Engineer: The target is an AlpA family phage regulatory protein from Betaproteobacteria.

Target sequence: MTDSKAPAVASASVSQQSSRAPVVNTFQSARPKAAASLLGVGVSTFWRWAKEREDFPKARKLSSSCTVFDVQELMAWRDAQAKQ

Starting antibody Fv: VH: QVQLVESGGGVVRPGRSLRLSCAASGFTVSDATMNWVRQAPGKGLEWVAYILPGENIKYYRDSVKGRFTISRDDSKNTLYLQMNSLRTEDTAVYYCARDDQGISIISPYMDGLYVWGLGTTVTVSS VL: DIVMTQSPLSLSVTPGEPASISCRSSQSVVDPDGDIQLDWYLQKPGHSPQLLIYLGSNRYSGVPDRFSGSGSGTEYTLKISRVEAEDVGVYYCMQDYHNPSTFGQGTKLEIK

In silico complex, binder last:
């Protein structure tokens, strides 16, 4: 059922078949400094949470020199903390 | 063709206000992290503020916090810097610049201030 | 704020000779995953700054391979293997590990 969208340069989630257009990743990603800002904390606190909290979103490597976090996962984690 | 063009600079007295504009073409301003960087006459570069995609997360250097407001208007694809209570030490050329270090939906990911505008000059003098 | 200190502040180089510019940060700009949050920029006379190197050692698109960045922890170096006339300008390092982002004071490169 799923046809590829015509891409602008963008990131998204996707599924399969015989002559699909190239997949463009449409999830928003954040570098650690921006991810910390989204959560309202400093970078040191951000990395401490990433290390110490087992429910914290996992870092993703885009390359050997580039680590990002999924914005939707960060927001979901933040919202879950507010319910505690 | 990716381009950033600043405008709105001028000569004003201390305590007055100016609004800088940065018109973007070749990309959507709301999809990028946008920055203001300034350079006082004969001096080095100084980062001023950024706004992340989604418009609700902003960060300012301490010396301008409470006086300057970064914003954007998606319908005009334009970044703004509202500068209130201007001081002589705010005299500088102001550049807008784009990076993807903040939040990006673009692949491959690009770090660094890789698109810069031409600059607009603000002079604050009595 | 992380203070970025460049040296030398000025250098004169004979065309075809190498140049080296140092940048020291007041604290590490390397994140726990090993990513270096340090960029290098060139501002040619009368122009806006332009990106040369990002994430410590990656050359931006179109930057000649005579430019290279290296370093770790708090110490970083930009090298130009053979200086050309078009390399004249002011070089800045910038850390982007902590808010606010901060630049070095600049290194002016001139041709002898």
């Amino acid at each position: 059922m799923t046809d590829s969208k015509a891409p602008a340069v963008a990131s998204a989630s996707v599924s399969q078949q015989s002559s699909r257009a190239p997949v463009v990743n449409t999830f928003q990603s954040a570098r650690p400094k921006a991810a910390a800002s989204l959560l309202g904390v400093g970078v040191s606190t951000f990395w401490r949470w990433a290390k110490e909290r087992e429910d914290f979103p996992k870092a993703r490597k885009l390359s050997s020199s580039c680590t990002v976090f999924d914005v939707q996962e960060l927001m979901a984690w933040r919202d879950a903390q507010a319910k505690q | 063709q990716v381009q950033l063009v600043e405008s709105g600079g001028g000569v004003v007295r201390p305590g007055r206000s100016l609004r800088l504009s940065c018109a973007a073409s070749g990309f959507t301003v709301s999809d990028a992290t946008m920055n203001w960087v300034r350079q006082a006459p004969g001096k080095g570069l100084e980062w001023v503020a950024y706004i992340l995609p989604g418009e609700n997360i902003k960060y300012y250097r301490d010396s301008v916090k409470g006086r300057f407001t970064i914003s954007r208007d998606d319908s005009k694809n334009t970044l703004y810097l509202q500068m209130n209570s201007l001081r002589t030490e705010d005299t500088a050329v102001y550049y807008c610049a784009r990076d993807d270090q903040g939040i990006s939906i673009i692949s491959p990911y690009m770090d660094g201030l890789y698109v810069w505008g031409l600059g607009t000059t603000v002079t604050v003098s009595s | 704020d992380i203070v970025m200190t460049q040296s030398p502040l000025s250098l004169s180089v004979t065309p075809g000779e190498p140049a080296s510019i140092s940048c020291r940060s007041s604290q590490s700009v390397v994140d726990p995953d090993g990513d270096i949050q340090l960029d290098w920029y060139l501002q040619k006379p009368g122009h806006s700054p332009q990106l040369l190197i990002y994430l410590g050692s990656n050359r931006y698109s179109g930057v000649p391979d005579r430019f290279s960045g290296s370093g770790s922890g708090t110490e970083y170096t930009l090298k130009i293997s053979r200086v050309e006339a078009e390399d004249v300008g002011v070089y800045y390092c910038m850390q982007d590990y902590h808010n606010p982002s901060t630049f070095g004071q600049g290194t002016k490169l001139e041709i002898k």

Analyst: The structures and binding effects here may be plausible, but all are computed and none is measured.

Engineer: With each chain numbered sequentially, H: and L: marking the heavy and light chains and target residues unprefixed, what does isoleucine in place of H:Gly102 do? This CDR-H3 glycine has a backbone hydrogen bond with Arg31.

Analyst: The variant is more likely to bind, by the model, and becomes the parent sequence. The isoleucine lies against Gln28, Ala30 and Val71. The pose shifts: H:Ile103 leaves Gln28 and Leu38 and takes over the Ser29 backbone bond from H:Ser104, while H:Ile105 reaches Phe27. Covering a largely nonpolar patch from position 102 probably lets the loop settle better.

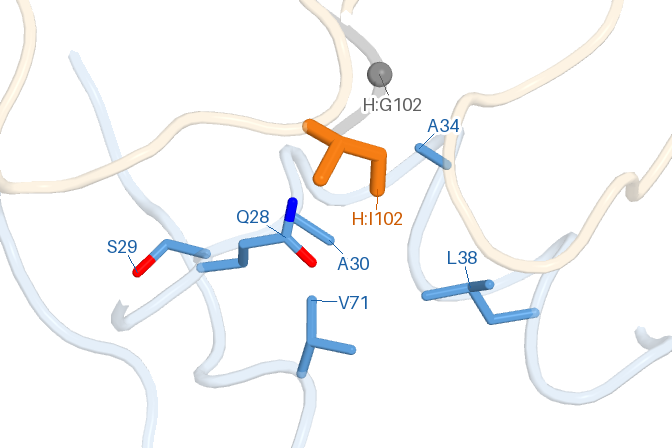
Isoleucine (orange) in place of H:Gly102 (gray), with target residues including Gln28, Ala30 and Val71 in blue. Here and below, any dashes link polar atoms that lie close in one sampled model; the text goes by what most predictions agree on, which may be fewer bonds.

Engineer: In CDR-L3, L:His98 only grazes Lys33, Val43 and Ser44. What about methionine in its place?

Analyst: It is predicted to be tolerated, without benefit, so histidine stays. Methionine rests on Val43, but that nonpolar contact seems to add little.

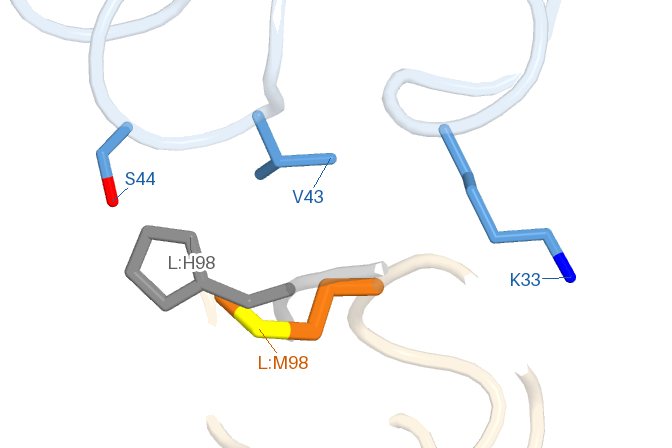
Methionine in place of L:His98, with Lys33, Val43 and Ser44.

Engineer: And glutamate in place of H:Leu52, which sits against Ala34 and Leu38 from CDR-H2?

Analyst: The calculation disfavors it. Glutamate hardly reaches Ala34 and loses Leu38, and L:Asn99 loses its hydrogen bond to Ser37, though H:Gln101 gains contact with Arg31. A charge probably suits this hydrophobic helix face poorly.

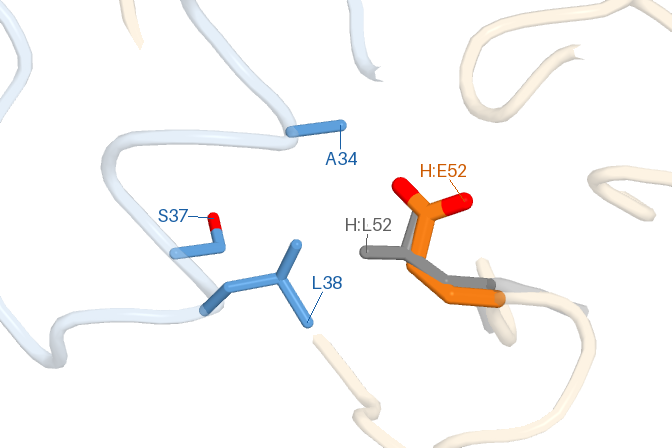
Glutamate in place of H:Leu52, with Ala34, Ser37 and Leu38.

Engineer: H:Ile103 pairs with the Ser29 backbone and touches Arg31. How does valine fare in its place?

Analyst: Predicted binding is about the same, and isoleucine remains. Valine keeps the backbone bond and leans on Ser29 instead of Arg31. Both residues are beta-branched, which may support the extended backbone.

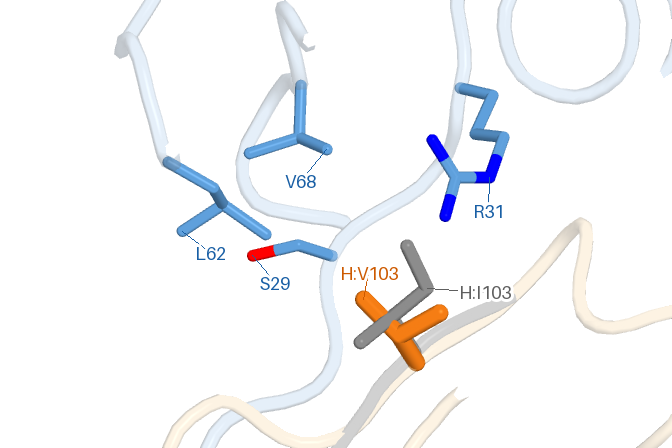
Valine in place of H:Ile103, with Ser29, Arg31, Leu62 and Val68.

Engineer: What about glutamate in place of H:Gln101, whose backbone bonds to that of Arg31?

Analyst: That change is predicted to destabilize the complex and is dropped. The bond survives, and glutamate touches Arg31 and Ala34, so the contacts don't explain the loss. Partly burying a charge is one possible cost.

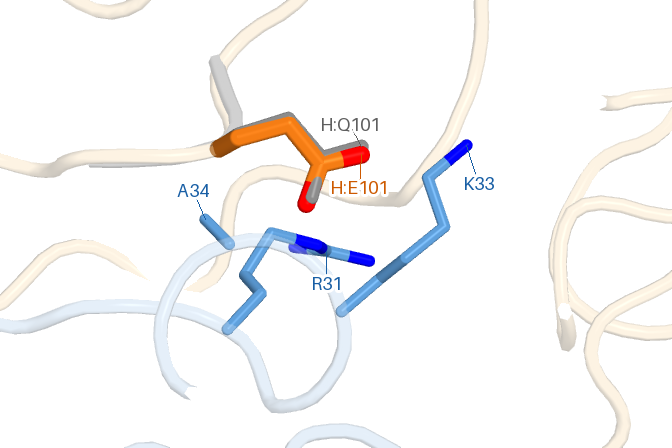
Glutamate in place of H:Gln101, with Arg31, Lys33 and Ala34.

Engineer: In CDR-L1, L:Asp35 forms a salt bridge with Lys61, hydrogen-bonds to Thr67 and touches Ser65 and Cys66. What if histidine takes its place?

Analyst: The calculation is indifferent, and the parent sequence stands. Histidine bonds to Thr67 and the Ser64 backbone while lying along Ser65, Cys66 and Thr67, which may offset the lost salt bridge.

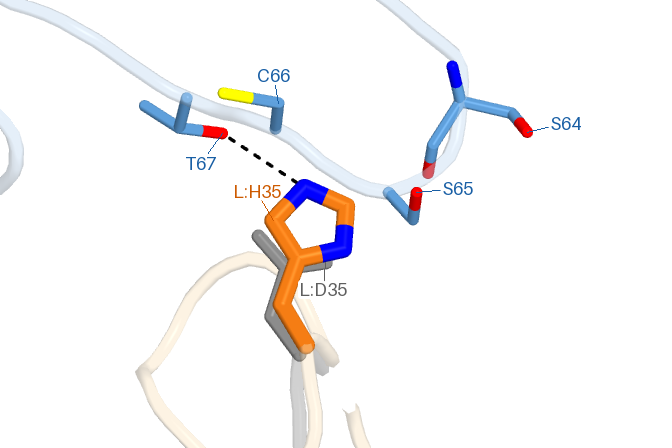
Histidine in place of L:Asp35, with Ser64, Ser65, Cys66 and Thr67, the old binder overlaid on the new pose.

Engineer: And threonine in place of H:Ile57, which contacts Ser37?

Analyst: The variant is about as likely to bind, by the model, and is not kept. Threonine meets Ser37 too, so a smaller branched residue apparently suffices.

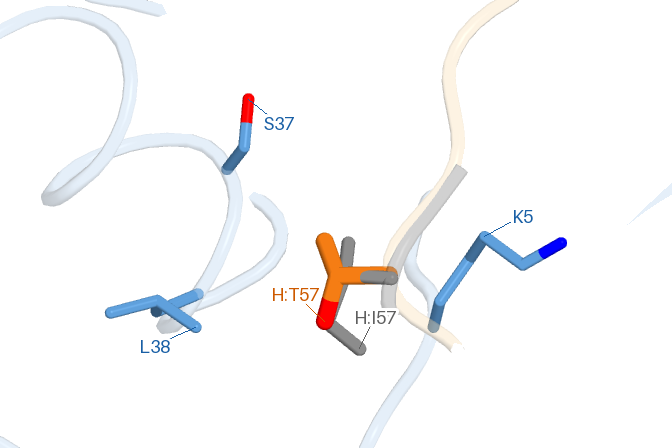
Threonine in place of H:Ile57, with Ser37 and Leu38, the old binder overlaid on the new pose.

Engineer: H:Ile105 rests against Phe27. What does proline in its place do?

Analyst: It is predicted to be neutral, so isoleucine stays. The proline ring also meets Phe27, probably offering a comparable nonpolar surface.

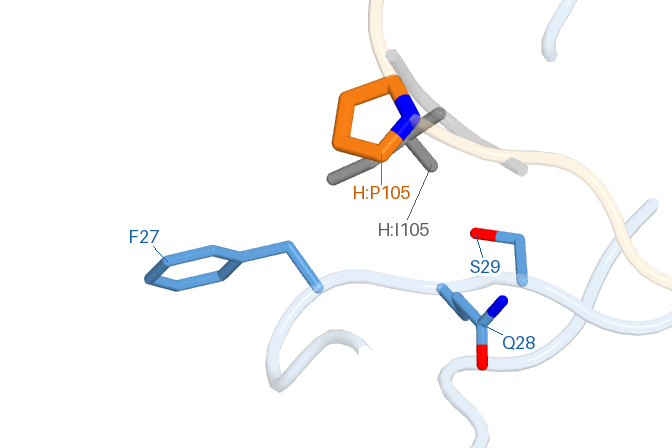
Proline in place of H:Ile105, with Phe27, Gln28 and Ser29.

Engineer: How about tryptophan in place of L:Gln37, which hydrogen-bonds to Arg31?

Analyst: The calculation neither favors nor disfavors it, and glutamine remains. Tryptophan lies against Arg31 and Pro32, while L:Asp35 loses touch with Cys66. The added packing may simply balance what is given up.

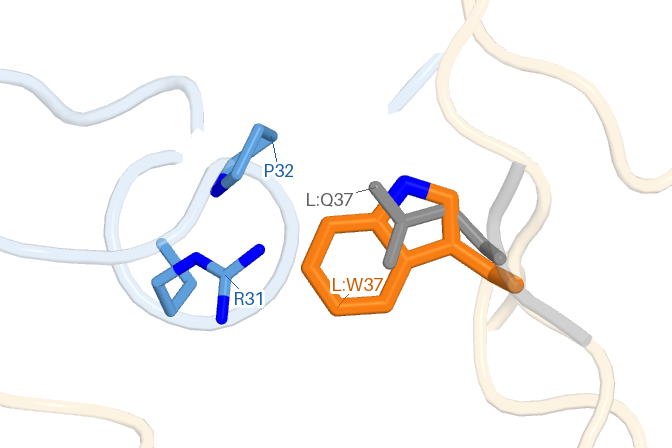
Tryptophan in place of L:Gln37, with Arg31 and Pro32.

Engineer: And tryptophan in place of H:Gln101, the backbone partner of Arg31?

Analyst: This is predicted to be damaging, so glutamine stays. Tryptophan keeps the backbone bond and adds contact with Lys33 and Ala34, which leaves the loss unexplained. Since glutamate also fares worse, the site may prefer a neutral residue of moderate size.

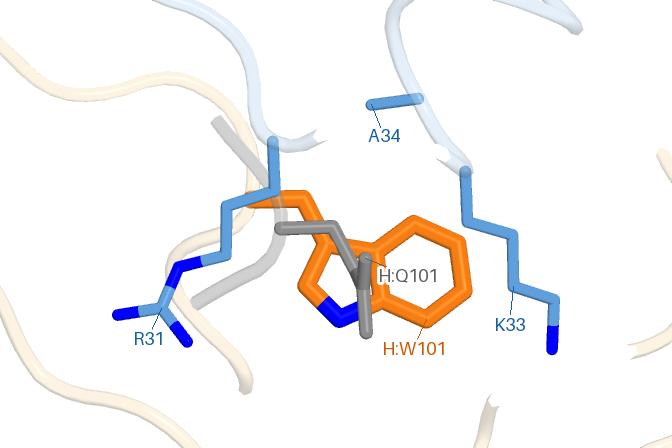
Tryptophan in place of H:Gln101, with Arg31, Lys33 and Ala34.

Engineer: H:Ile106 has no lasting contact with the target. What happens with serine in its place?

Analyst: The prediction hardly moves, and the change is not kept. Serine finds no consistent partner either, so this position probably contributes little to the interface.

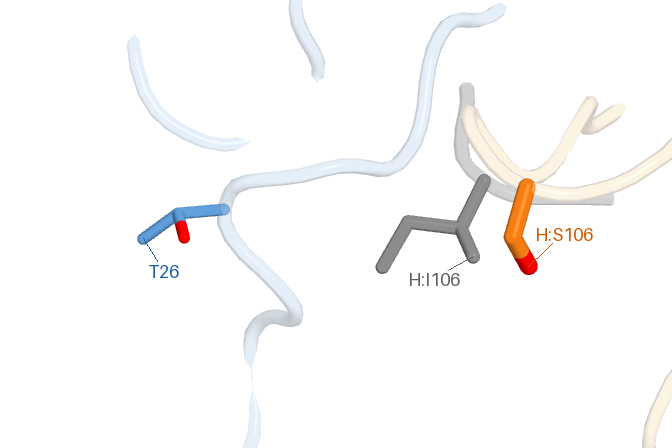
Serine in place of H:Ile106, with Thr26.

Engineer: What about methionine in place of that same unengaged H:Ile106?

Analyst: It is predicted to be tolerated, leaving the parent sequence as it is. Even this longer side chain gains no regular hold on the target, which fits a peripheral position.

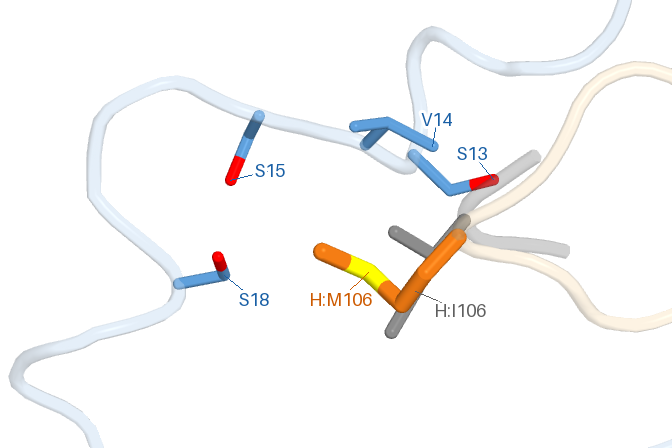
Methionine in place of H:Ile106, with Ser13, Val14, Ser15 and Ser18, the old binder overlaid on the new pose.

Engineer: And aspartate in place of L:His98, with its faint contact to Lys33, Val43 and Ser44?

Analyst: The change is predicted to be advantageous and joins the parent sequence. Aspartate sits against Val43, while L:Asp33 loses contact with Trp47. Methionine reaches Val43 without benefit, so the gain probably comes from the short, acidic side chain, which may suit nearby backbone amides and Lys33.

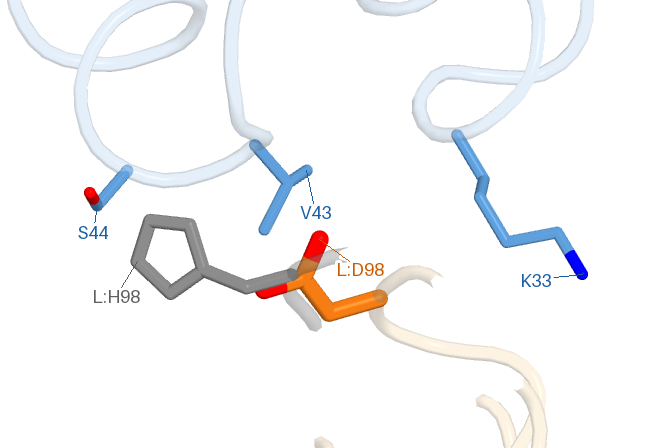
Aspartate in place of L:His98, with Lys33, Val43 and Ser44.

Engineer: In CDR-L2, L:Leu55 just brushes Arg31, Ser65 and Cys66. How does histidine fare in its place?

Analyst: Binding is no more or less likely, by the model, and leucine stays. Histidine hydrogen-bonds to the Ser65 backbone, perhaps only replacing a bond to water.

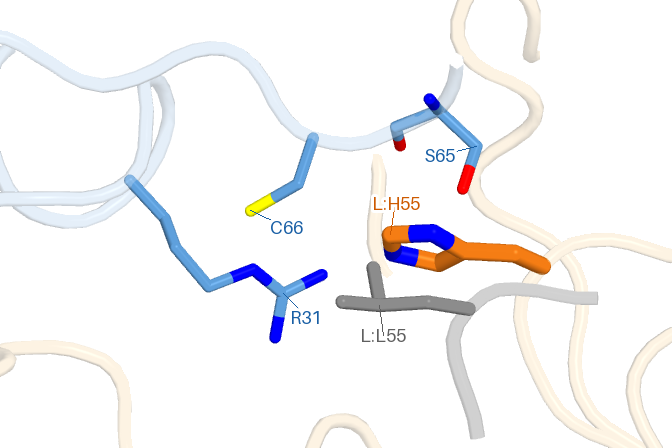
Histidine in place of L:Leu55, with Arg31, Ser65 and Cys66.

Engineer: What about phenylalanine in place of H:Asp111, a CDR-H3 residue that now scarcely meets Arg31?

Analyst: It is predicted to stabilize the complex and is carried forward. The ring lies against Arg31 and Cys66. The aspartate's salt bridge to Arg31 in the starting design is already absent from the parent sequence, so the charge probably costs little to give up, and an aromatic face can pack well on arginine.

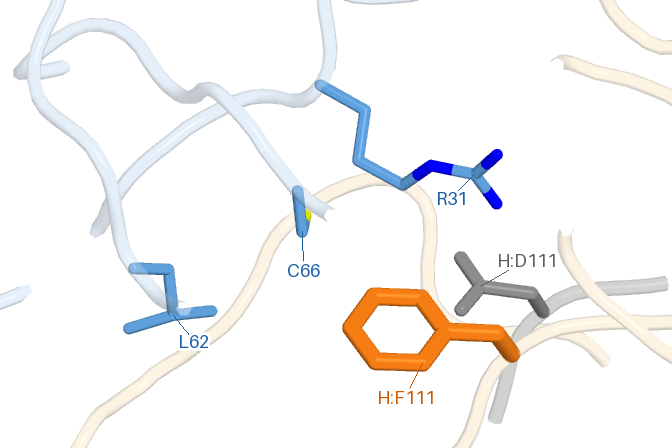
Phenylalanine in place of H:Asp111, with Arg31, Leu62 and Cys66.

Engineer: H:Ile103 now touches Arg31 and Leu62 besides pairing with Ser29. What does histidine in its place do?

Analyst: That variant is less likely to bind, by the model, and is set aside. Histidine keeps the backbone bond but loses the packing. The pose shifts, with H:Ile102 trading Val71 for Leu38 and H:Tyr109 reaching Arg31 and Val68. Given that valine is tolerated, the position seems to prefer a branched aliphatic residue.

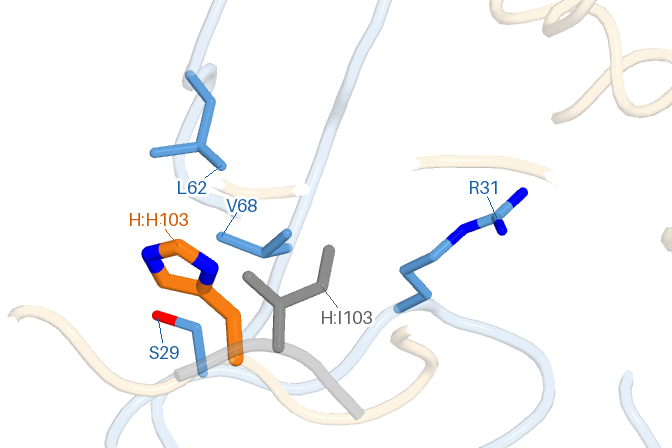
Histidine in place of H:Ile103, with Ser29, Arg31, Leu62 and Val68.

Engineer: Which design ranks best overall?

Analyst: The one with isoleucine in place of H:Gly102, aspartate in place of L:His98 and phenylalanine in place of H:Asp111. It is far more likely to bind than the start, by the model, and its interface is predicted with confidence.

Its sequence is: VH: QVQLVESGGGVVRPGRSLRLSCAASGFTVSDATMNWVRQAPGKGLEWVAYILPGENIKYYRDSVKGRFTISRDDSKNTLYLQMNSLRTEDTAVYYCARDDQIISIISPYMFGLYVWGLGTTVTVSS VL: DIVMTQSPLSLSVTPGEPASISCRSSQSVVDPDGDIQLDWYLQKPGHSPQLLIYLGSNRYSGVPDRFSGSGSGTEYTLKISRVEAEDVGVYYCMQDYDNPSTFGQGTKLEIK

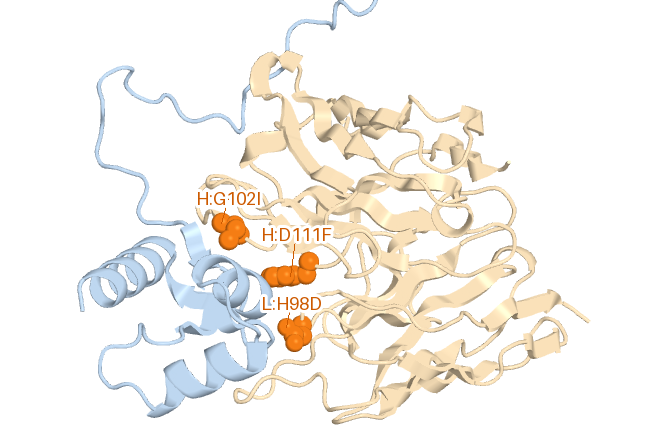
The whole final complex, with the target pale blue, the binder pale orange and side chains that differ from the start as orange spheres.

Engineer: So what does this target want from a binder?

Analyst: The predictions favor a CDR-H3 that pairs its backbone with Ser29 and Arg31, through H:Ile103 and H:Gln101, and sets nonpolar side chains around that pairing. H:Ile102 covers Gln28, Ala30 and Val71, H:Phe111 meets Arg31 and Cys66, and H:Leu52 of CDR-H2 covers Ala34 and Leu38.

From the light chain, the favored design offers mainly acidic and polar groups. L:Asp96 forms salt bridges with Arg31 and Lys33, though no variant tests it, and L:Asp98 hydrogen-bonds to the Val43 backbone in the final complex. L:Asp35 engages Lys61 and Thr67, although histidine does about as well there.

The calculation disfavors glutamate at H:52, glutamate or tryptophan at H:101, and histidine at H:103, so acidic residues need careful placement despite the target's basic side chains. The changes tried at H:57, H:105, H:106, L:37 and L:55 are predicted to be tolerated without gain.